# Antibody replacements at the surface of an anti-sigma factor antagonist

Target, an anti-sigma factor antagonist from Micromonosporaceae: MQVSVIGNPDDTVVVTVRGDLDDGSDTVLGTTLEQVLDRPAPRVVVDVSGIGFCDSTGLRSFVAGHERARDAGGWLRLAAPGDQLSGLLRVAGLDEVLDVRPSVADALATGTDL

Starting antibody Fv: VH: QVQLQESGPGLVKPSETLSLTCTVSGFSISRYRWHWVRQAPGKGLEWLGVINGTGNPKYNTPFTSRLTISVDTSKNQFSLKLSSVTAADTAVYYCARSYLIVFDHWGQGTLVTVSS VL: EIVLTQSPDFQSVTPKEKVTITCRASQSVIFLLHWYQQKPDQSPKLLIKHADELQSGIPSRFSGSGSGTDFTLTINSLEAEDAATYYCQQSFRNRFTFGQGTKLEIK

Predicted complex (target, then binder):
């Protein structure tokens, strides 16, 4: 699993995740999200288009990241989930509570709505 | 910090409508999800429903036909109306805030008794 | 509908003992299981979220574990102030149900 971080001129950060999120691989994502969210009013887009498989441990990282962003007065958006991740979010009921967007462009363009 | 306070009549007659208001202070009601939970005397907790800051409610299945939850953002309040009450609706009613999917703040609760 | 069954319903305990309360879900709720403490005449208080995450301000003698259908709340070295009723709550599929409660009393 690979995680990369790109900062944008408007202070929005894009975290790109590629590979699978399961028992052994979610620590890198969790640590990365902790770091990028450790600021006032963070604005983070997580590009999940490269995730092939995500289990419940991967979902925990997204929930934790969302909570931390909201606590700091900012937001975290998941962009471009594939079919497996979208299905998992829906089954868990997290698609109604997490901020899920169809593309990175959409996640960046929708602004700062809380 | 964030505080929730239930208010409303403590006594309601059978077949009438139970009406409660939760006043939220210290935080904008538009940013979170807001719940009603009740507890009959000597019994456990029962979730009734939730509303978000844009006024979109979701109800627990047994209450779908009798329960209305609404929000008034100008007063920073949300409310519950439960129609056609019986003695089985006697309970302590709590309002609560969820942060995502957990109830992290609760009101102190208000007892509502359904009795002739 | 997801039913949460707690065990035991009631337990009389001695201070400094280790206490274990279980919660079983009728179907998998993955990690979406949370624990609350309710003292007499008080509103519930969140202890553990997401199966095993200790809420800020809660003493470290409380811990949670489990996933799927079987979950445990543990109190290491029970204190007198821990006498209360404990509830598990699930949030799977954006639906909210509580276990029936476990009452702990101090001997």

The site is mostly helical. Target residues L59, V63, V91, A92, L94 and V97 offer nonpolar surface, alongside charged R60, E67, R70, D71 and E96. Binder residues carry H: for the heavy chain or L: for the light chain, and target residues have no prefix. Numbering is sequential along each chain and follows no antibody scheme.

All structures are modelled, and the binding effects are computed from them, not measured. Each round starts from the incumbent, the best design so far, and only predicted improvements carry forward.

## Round 1: L:N94->D

L:N94, in CDR-L3, hydrogen-bonds to E96. With aspartate here, the binder is predicted to grip the target less well. No reliable pose emerges. Aspartate is similar in size, but it loses the amide donor and brings a negative charge that probably repels E96.

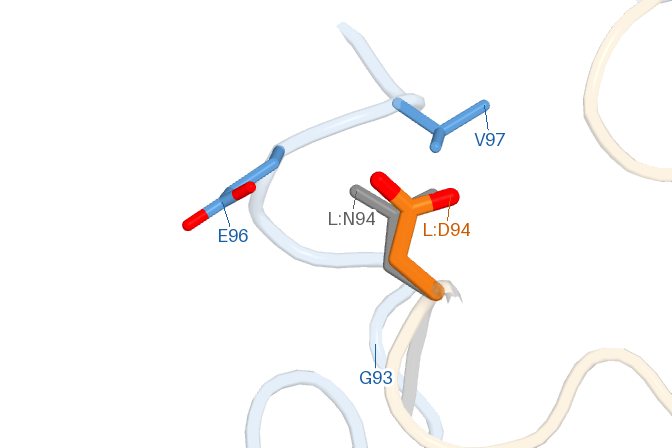
L:N94->D near G93, E96 and V97, with the old side chain gray, the new one orange and target residues blue. In every panel, a dashed line is a polar contact in that particular model; the text counts only contacts that most of the models share.

## Round 2: L:F31->Q

L:F31, in CDR-L1, lies against S56, L59, R60 and V63. The glutamine variant's predicted binding is far weaker than the incumbent's. Its placement is uncertain, but a flexible polar amide is probably a poor substitute for a ring covering nonpolar helix surface.

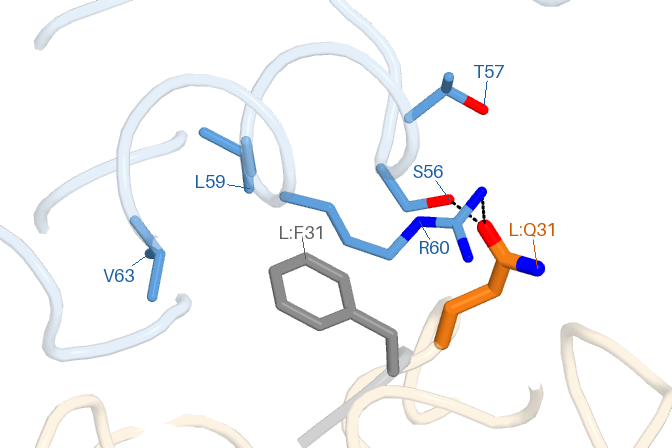
L:F31->Q beside target S56, T57, L59, R60 and V63.

## Round 3: L:F31->M

Methionine replaces the same ring on the S56 to V63 stretch. There is reason to expect that this makes binding much weaker. The model settles on no clear arrangement. Since methionine is also nonpolar, the patch seems to need the breadth and rigidity of a ring as well as hydrophobicity.

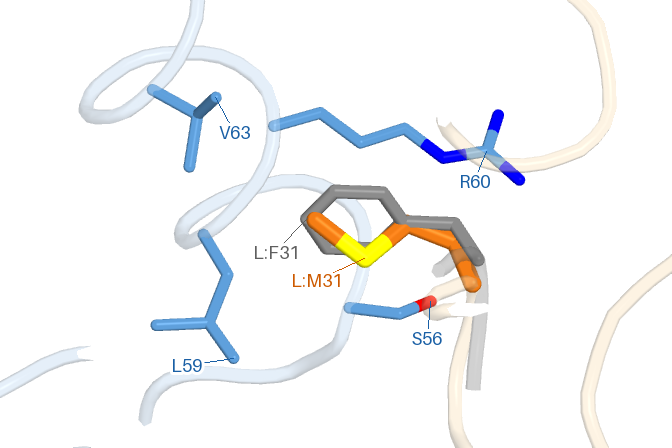
L:F31->M with target S56, L59, R60 and V63.

## Round 4: H:Y99->F

H:Y99, in CDR-H3, rests on E67, R70 and D71, and hydrogen-bonds to D71 and the E67 backbone. Computed against the incumbent, phenylalanine leaves binding about level and is not kept. The ring retains its packing while the hydrogen bonds disappear, suggesting that the hydroxyl adds little.

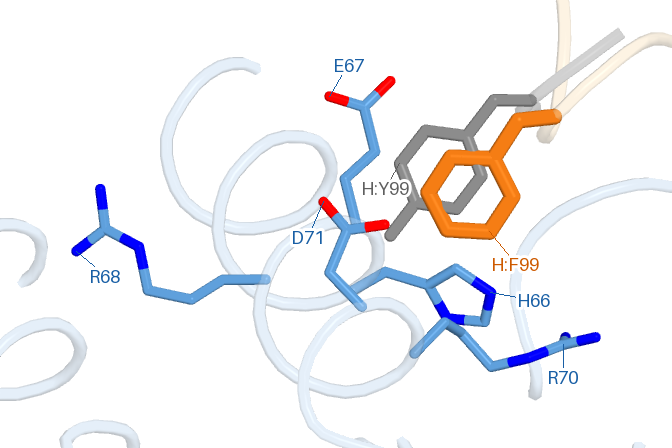
H:Y99->F among target H66, E67, R70 and D71.

## Round 5: H:L100->N

H:L100, also in CDR-H3, nestles among V63, H66, E67 and V97. With asparagine, the binder's predicted grip loosens. The new contacts cannot be assigned with confidence. A polar amide would likely give up water beside these valines and get little in return.

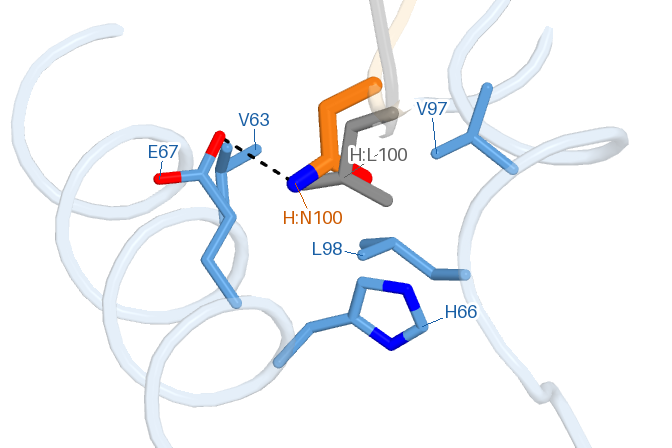
H:L100->N amid target V63, H66, E67 and V97.

## Round 6: L:D52->T

L:D52, in CDR-L2, forms a salt bridge with R60. The threonine variant is modelled as binding more weakly than the incumbent. Its pose is unresolved, but the simplest explanation is that a neutral side chain cannot replace the charge pair.

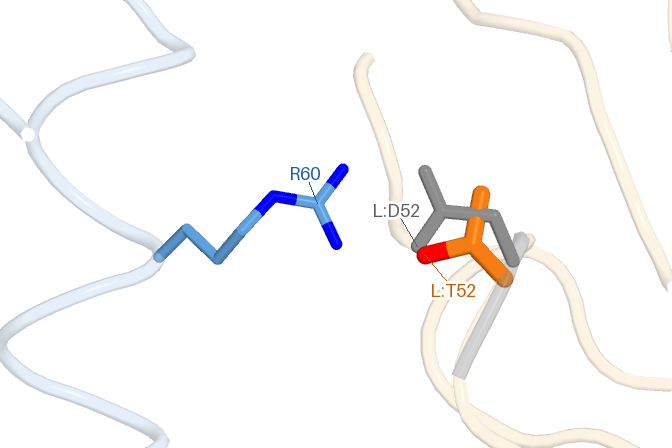
L:D52->T next to target R60.

## Round 7: L:F31->K and L:F92->I

L:F31 covers the patch around L59 and V63, while L:F92, in CDR-L3, leans on V91 and A92. Together, these replacements are expected to weaken binding greatly. No dependable complex results. Lysine near R60 may be repelled, and isoleucine may cover less surface than a ring, but their effects cannot be separated.

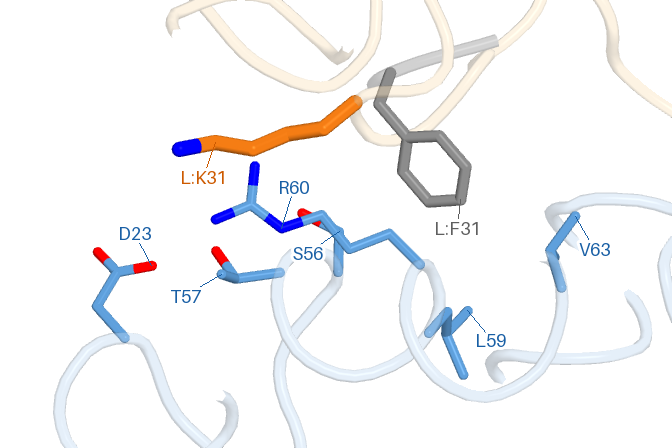
L:F31->K near target D23, S56, L59, R60 and V63.

## Round 8: L:H50->Q and L:N94->W

L:H50, in CDR-L2, has a backbone hydrogen bond with R60 and also bonds to E67, while L:N94 bonds to E96. The computed outcome for the pair is negative for binding. The geometry remains in doubt. Either altered polar contacts or the bulk of tryptophan could be responsible.

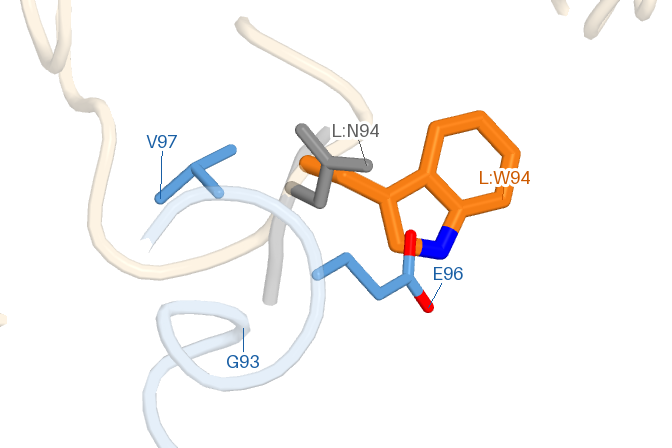
L:N94->W laid onto the earlier design's pose, near target G93, E96 and V97.

## Round 9: L:R93->G

L:R93, in CDR-L3, meets A92 through a hydrogen bond between backbones. With glycine, the binder is predicted to grip the target far better, and this variant becomes the incumbent.

The backbone bond survives, while the H:K58 salt bridge to E96 and the H:Y99 packing against D71 are lost. These contacts do not explain the gain. Glycine permits backbone angles that other residues disfavor, so it may relax the loop, or removing a long charged side chain may ease the approach to the target.

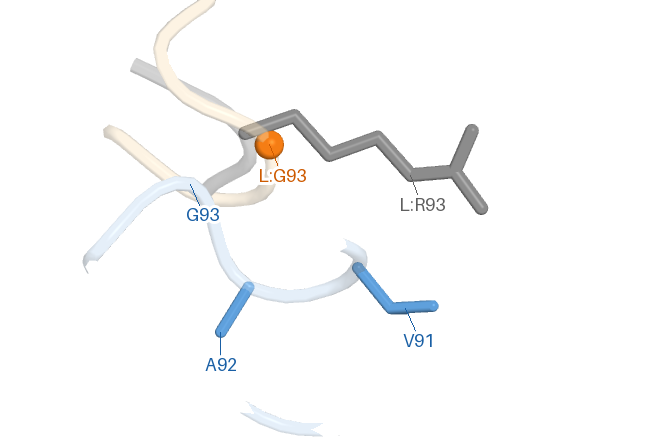
L:R93->G beside target V91, A92 and G93.

## Round 10: H:R33->H

H:R33, in CDR-H1, only grazes E96 and V97. The histidine variant's predicted binding is far weaker than that of the new incumbent. It has no well-defined pose. Such slight initial contact hardly accounts for the loss, though arginine's reach and positive charge near E96 may matter.

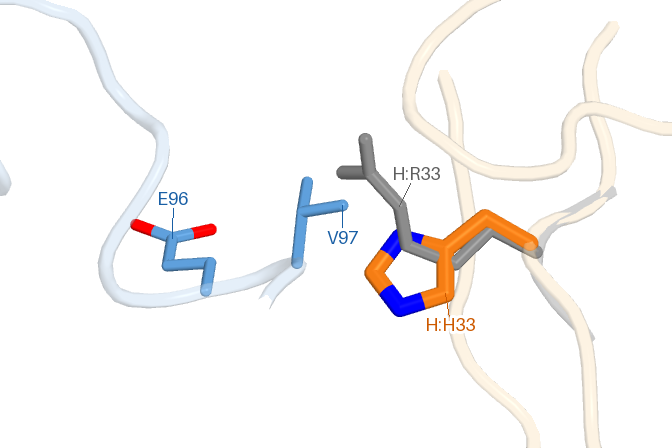
H:R33->H overlaid on the earlier design's pose, with target E96 and V97.

## Round 11: H:R33->Q

Glutamine replaces the same arginine at the edge of E96 and V97. There is reason to expect much weaker binding. The binder adopts a different pose, with H:Q33 brushing F53, C54 and D55. The arginine may therefore help set the binder's orientation, a role that neither shorter side chain appears to fill.

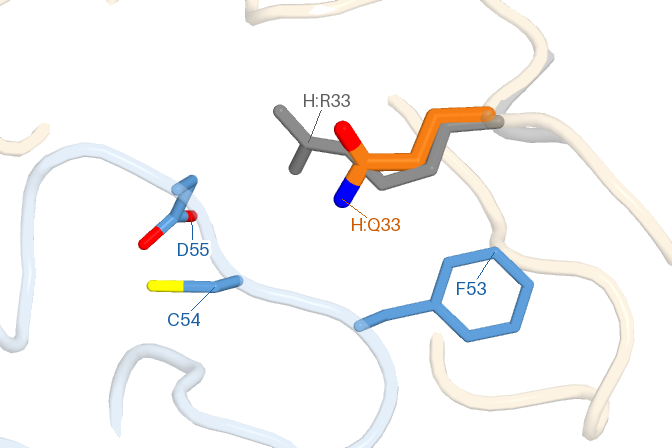
H:R33->Q near target F53, C54 and D55, with the old binder laid onto the new pose.

## Round 12: H:Y99->D

In the incumbent, H:Y99 lies on E67 and R70 and hydrogen-bonds to D71 and the E67 backbone. The computed effect of aspartate on binding is negative. H:D99 gains a salt bridge to R70 but sits near the like charge of D71. Since phenylalanine is tolerated, lost ring packing and added repulsion probably outweigh the new bridge.

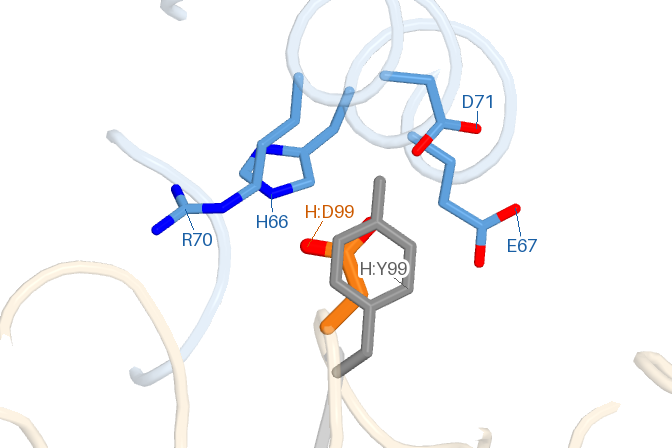
H:Y99->D with target H66, E67, R70 and D71.

## Round 13: L:L32->F and L:G93->N

L:L32, in CDR-L1, makes marginal contact with A92, whose backbone bonds to that of L:G93. With both replacements, the predicted grip is far poorer. The variant cannot be placed reliably. Both add bulk near A92, so crowding is plausible, although neither can be blamed alone.

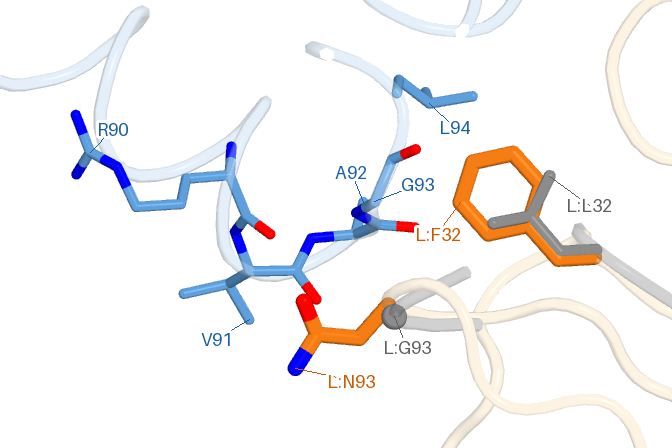
L:G93->N and L:L32->F superimposed on the earlier design's pose, near target V91, A92, G93 and L94.

## Round 14: H:I101->L and L:N94->M

H:I101, in CDR-H3, contacts target L94 and V97. L:N94 sits against target G93 and hydrogen-bonds to E96. This variant's predicted binding is stronger than the incumbent's, so both replacements carry forward alongside L:R93->G.

H:L101 rests on V97, and L:M94 lies along E96. H:R33 now presses against E96 and hydrogen-bonds to its backbone. Meanwhile, the hydrogen bonds from H:Y99 to D71 and from L:H50 to E67 drop out, as does H:R31 contact with target L114. A closer fit around E96 may outweigh these losses, but the credit belongs to the pair.

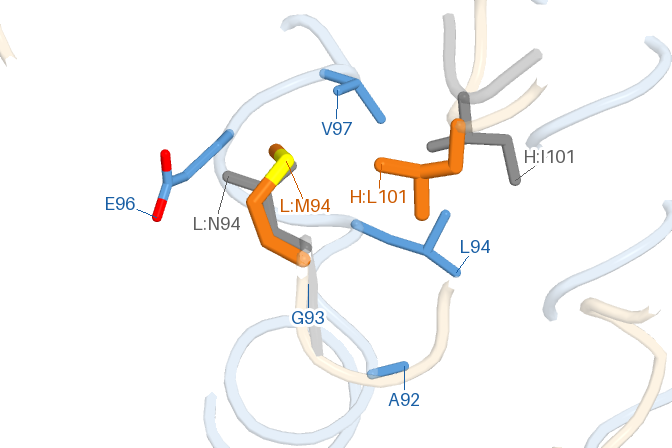
L:N94->M and H:I101->L with target G93, L94, E96 and V97.

## Round 15: H:K58->N

H:K58, in CDR-H2, now scarcely reaches E96. Asparagine is expected to make binding neither stronger nor weaker, and the incumbent stays. H:N58 has no persistent target contact, and the H:R31 backbone bond to R70 and L:F31 contact with S56 also lapse. The lysine seems dispensable, consistent with the earlier loss of its salt bridge.

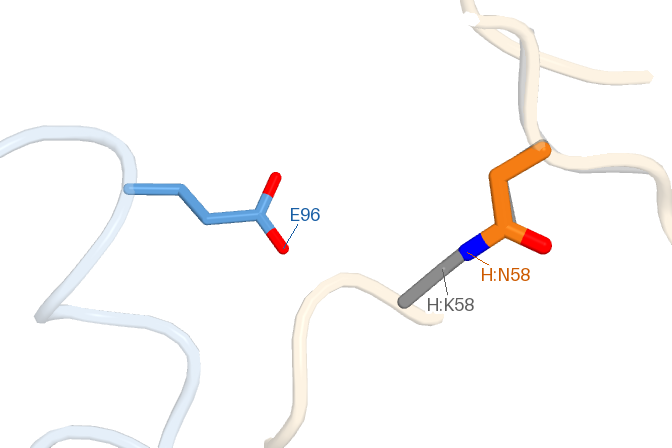
H:K58->N and target E96.

## Round 16: H:R33->K and L:F31->Y

H:R33 engages E96 through packing, a salt bridge and a hydrogen bond to its backbone. L:F31 spans S56, L59, R60 and V63. Computed against the incumbent, the pair is strongly negative for binding.

H:K33 keeps the packing and hydrogen bond but lacks the salt bridge. L:Y31 retains only R60, while L:M94 gains contact with target G93. Lysine may not reproduce arginine's geometry, and the tyrosine hydroxyl may displace the ring from the nonpolar patch. Either could dominate.

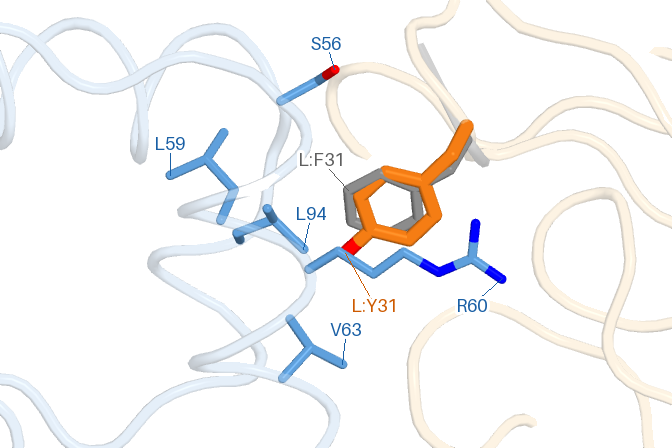
L:F31->Y near target S56, L59, R60, V63 and L94.

## Round 17: H:R31->Y and L:G93->F

H:R31, in CDR-H1, forms a salt bridge with D113 and a backbone hydrogen bond with the like-charged R70. L:G93 bonds to the A92 backbone. With both aromatics, the binder is predicted to hold the target less well.

H:Y31 only skims R70 and D113, and H:Y32 loses its packing on R70. L:F93 keeps the backbone bond and touches V91, while H:L101 gains target L94 and L:L32 gains A92. The added packing apparently fails to offset the CDR-H1 losses, the removal of glycine's flexibility, or both.

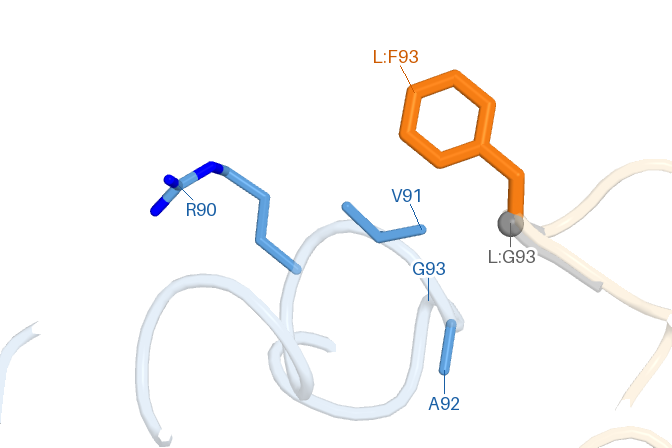
L:G93->F beside target R90, V91, A92 and G93.

## Round 18: H:L101->E and L:F92->R

H:L101 rests on V97, and L:F92 on V91 and A92. The variant's computed binding is far weaker than the incumbent's. No trustworthy pose is found. Both replacements put charge against nonpolar surface, where shedding water is probably costly, but their individual shares are unknown.

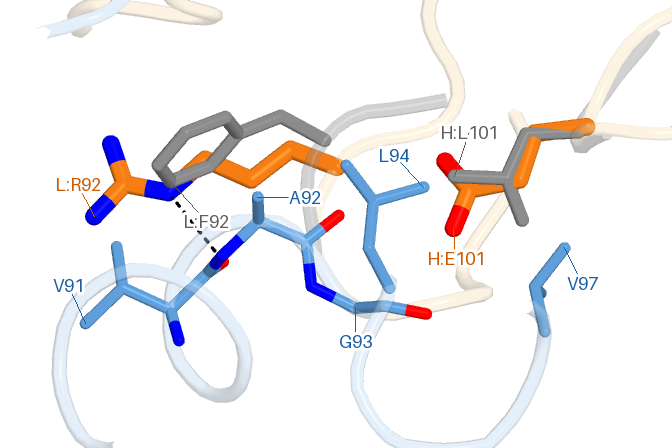
H:L101->E and L:F92->R with target V91, A92, L94 and V97.

## The resulting design and what the target wants

The best design comes from round 14 and carries L:R93->G, H:I101->L and L:N94->M. It has a confidently modelled interface and is predicted to bind far better than the start.

Final sequence: VH: QVQLQESGPGLVKPSETLSLTCTVSGFSISRYRWHWVRQAPGKGLEWLGVINGTGNPKYNTPFTSRLTISVDTSKNQFSLKLSSVTAADTAVYYCARSYLLVFDHWGQGTLVTVSS VL: EIVLTQSPDFQSVTPKEKVTITCRASQSVIFLLHWYQQKPDQSPKLLIKHADELQSGIPSRFSGSGSGTDFTLTINSLEAEDAATYYCQQSFGMRFTFGQGTKLEIK

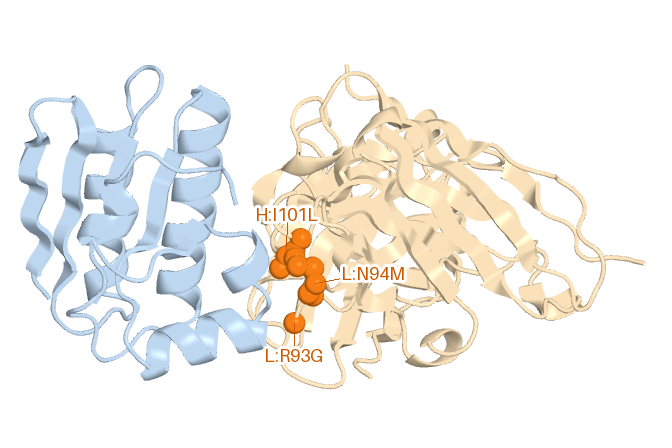
The whole final complex, with the target pale blue, the binder pale orange and side chains that differ from the start as orange spheres.

The predictions favor nonpolar side chains over the target's nonpolar surface: phenylalanine at L:31 against L59 and V63, and leucine at H:100 against V63 and V97. Paired replacements also support keeping L:F92 on V91 and A92, and combining H:L101 with L:M94 near V97 and E96. At H:99, an aromatic ring suits E67 and R70, with or without a hydroxyl. At L:93, where the backbone makes the contact, glycine is favored.

Among charged contacts, the predictions favor arginine at H:33 facing E96 and aspartate at L:52 facing R60, whereas H:K58 appears optional. They disfavor acids beside E96 or D71, polar or charged groups on the nonpolar patches and, less certainly, extra bulk near A92.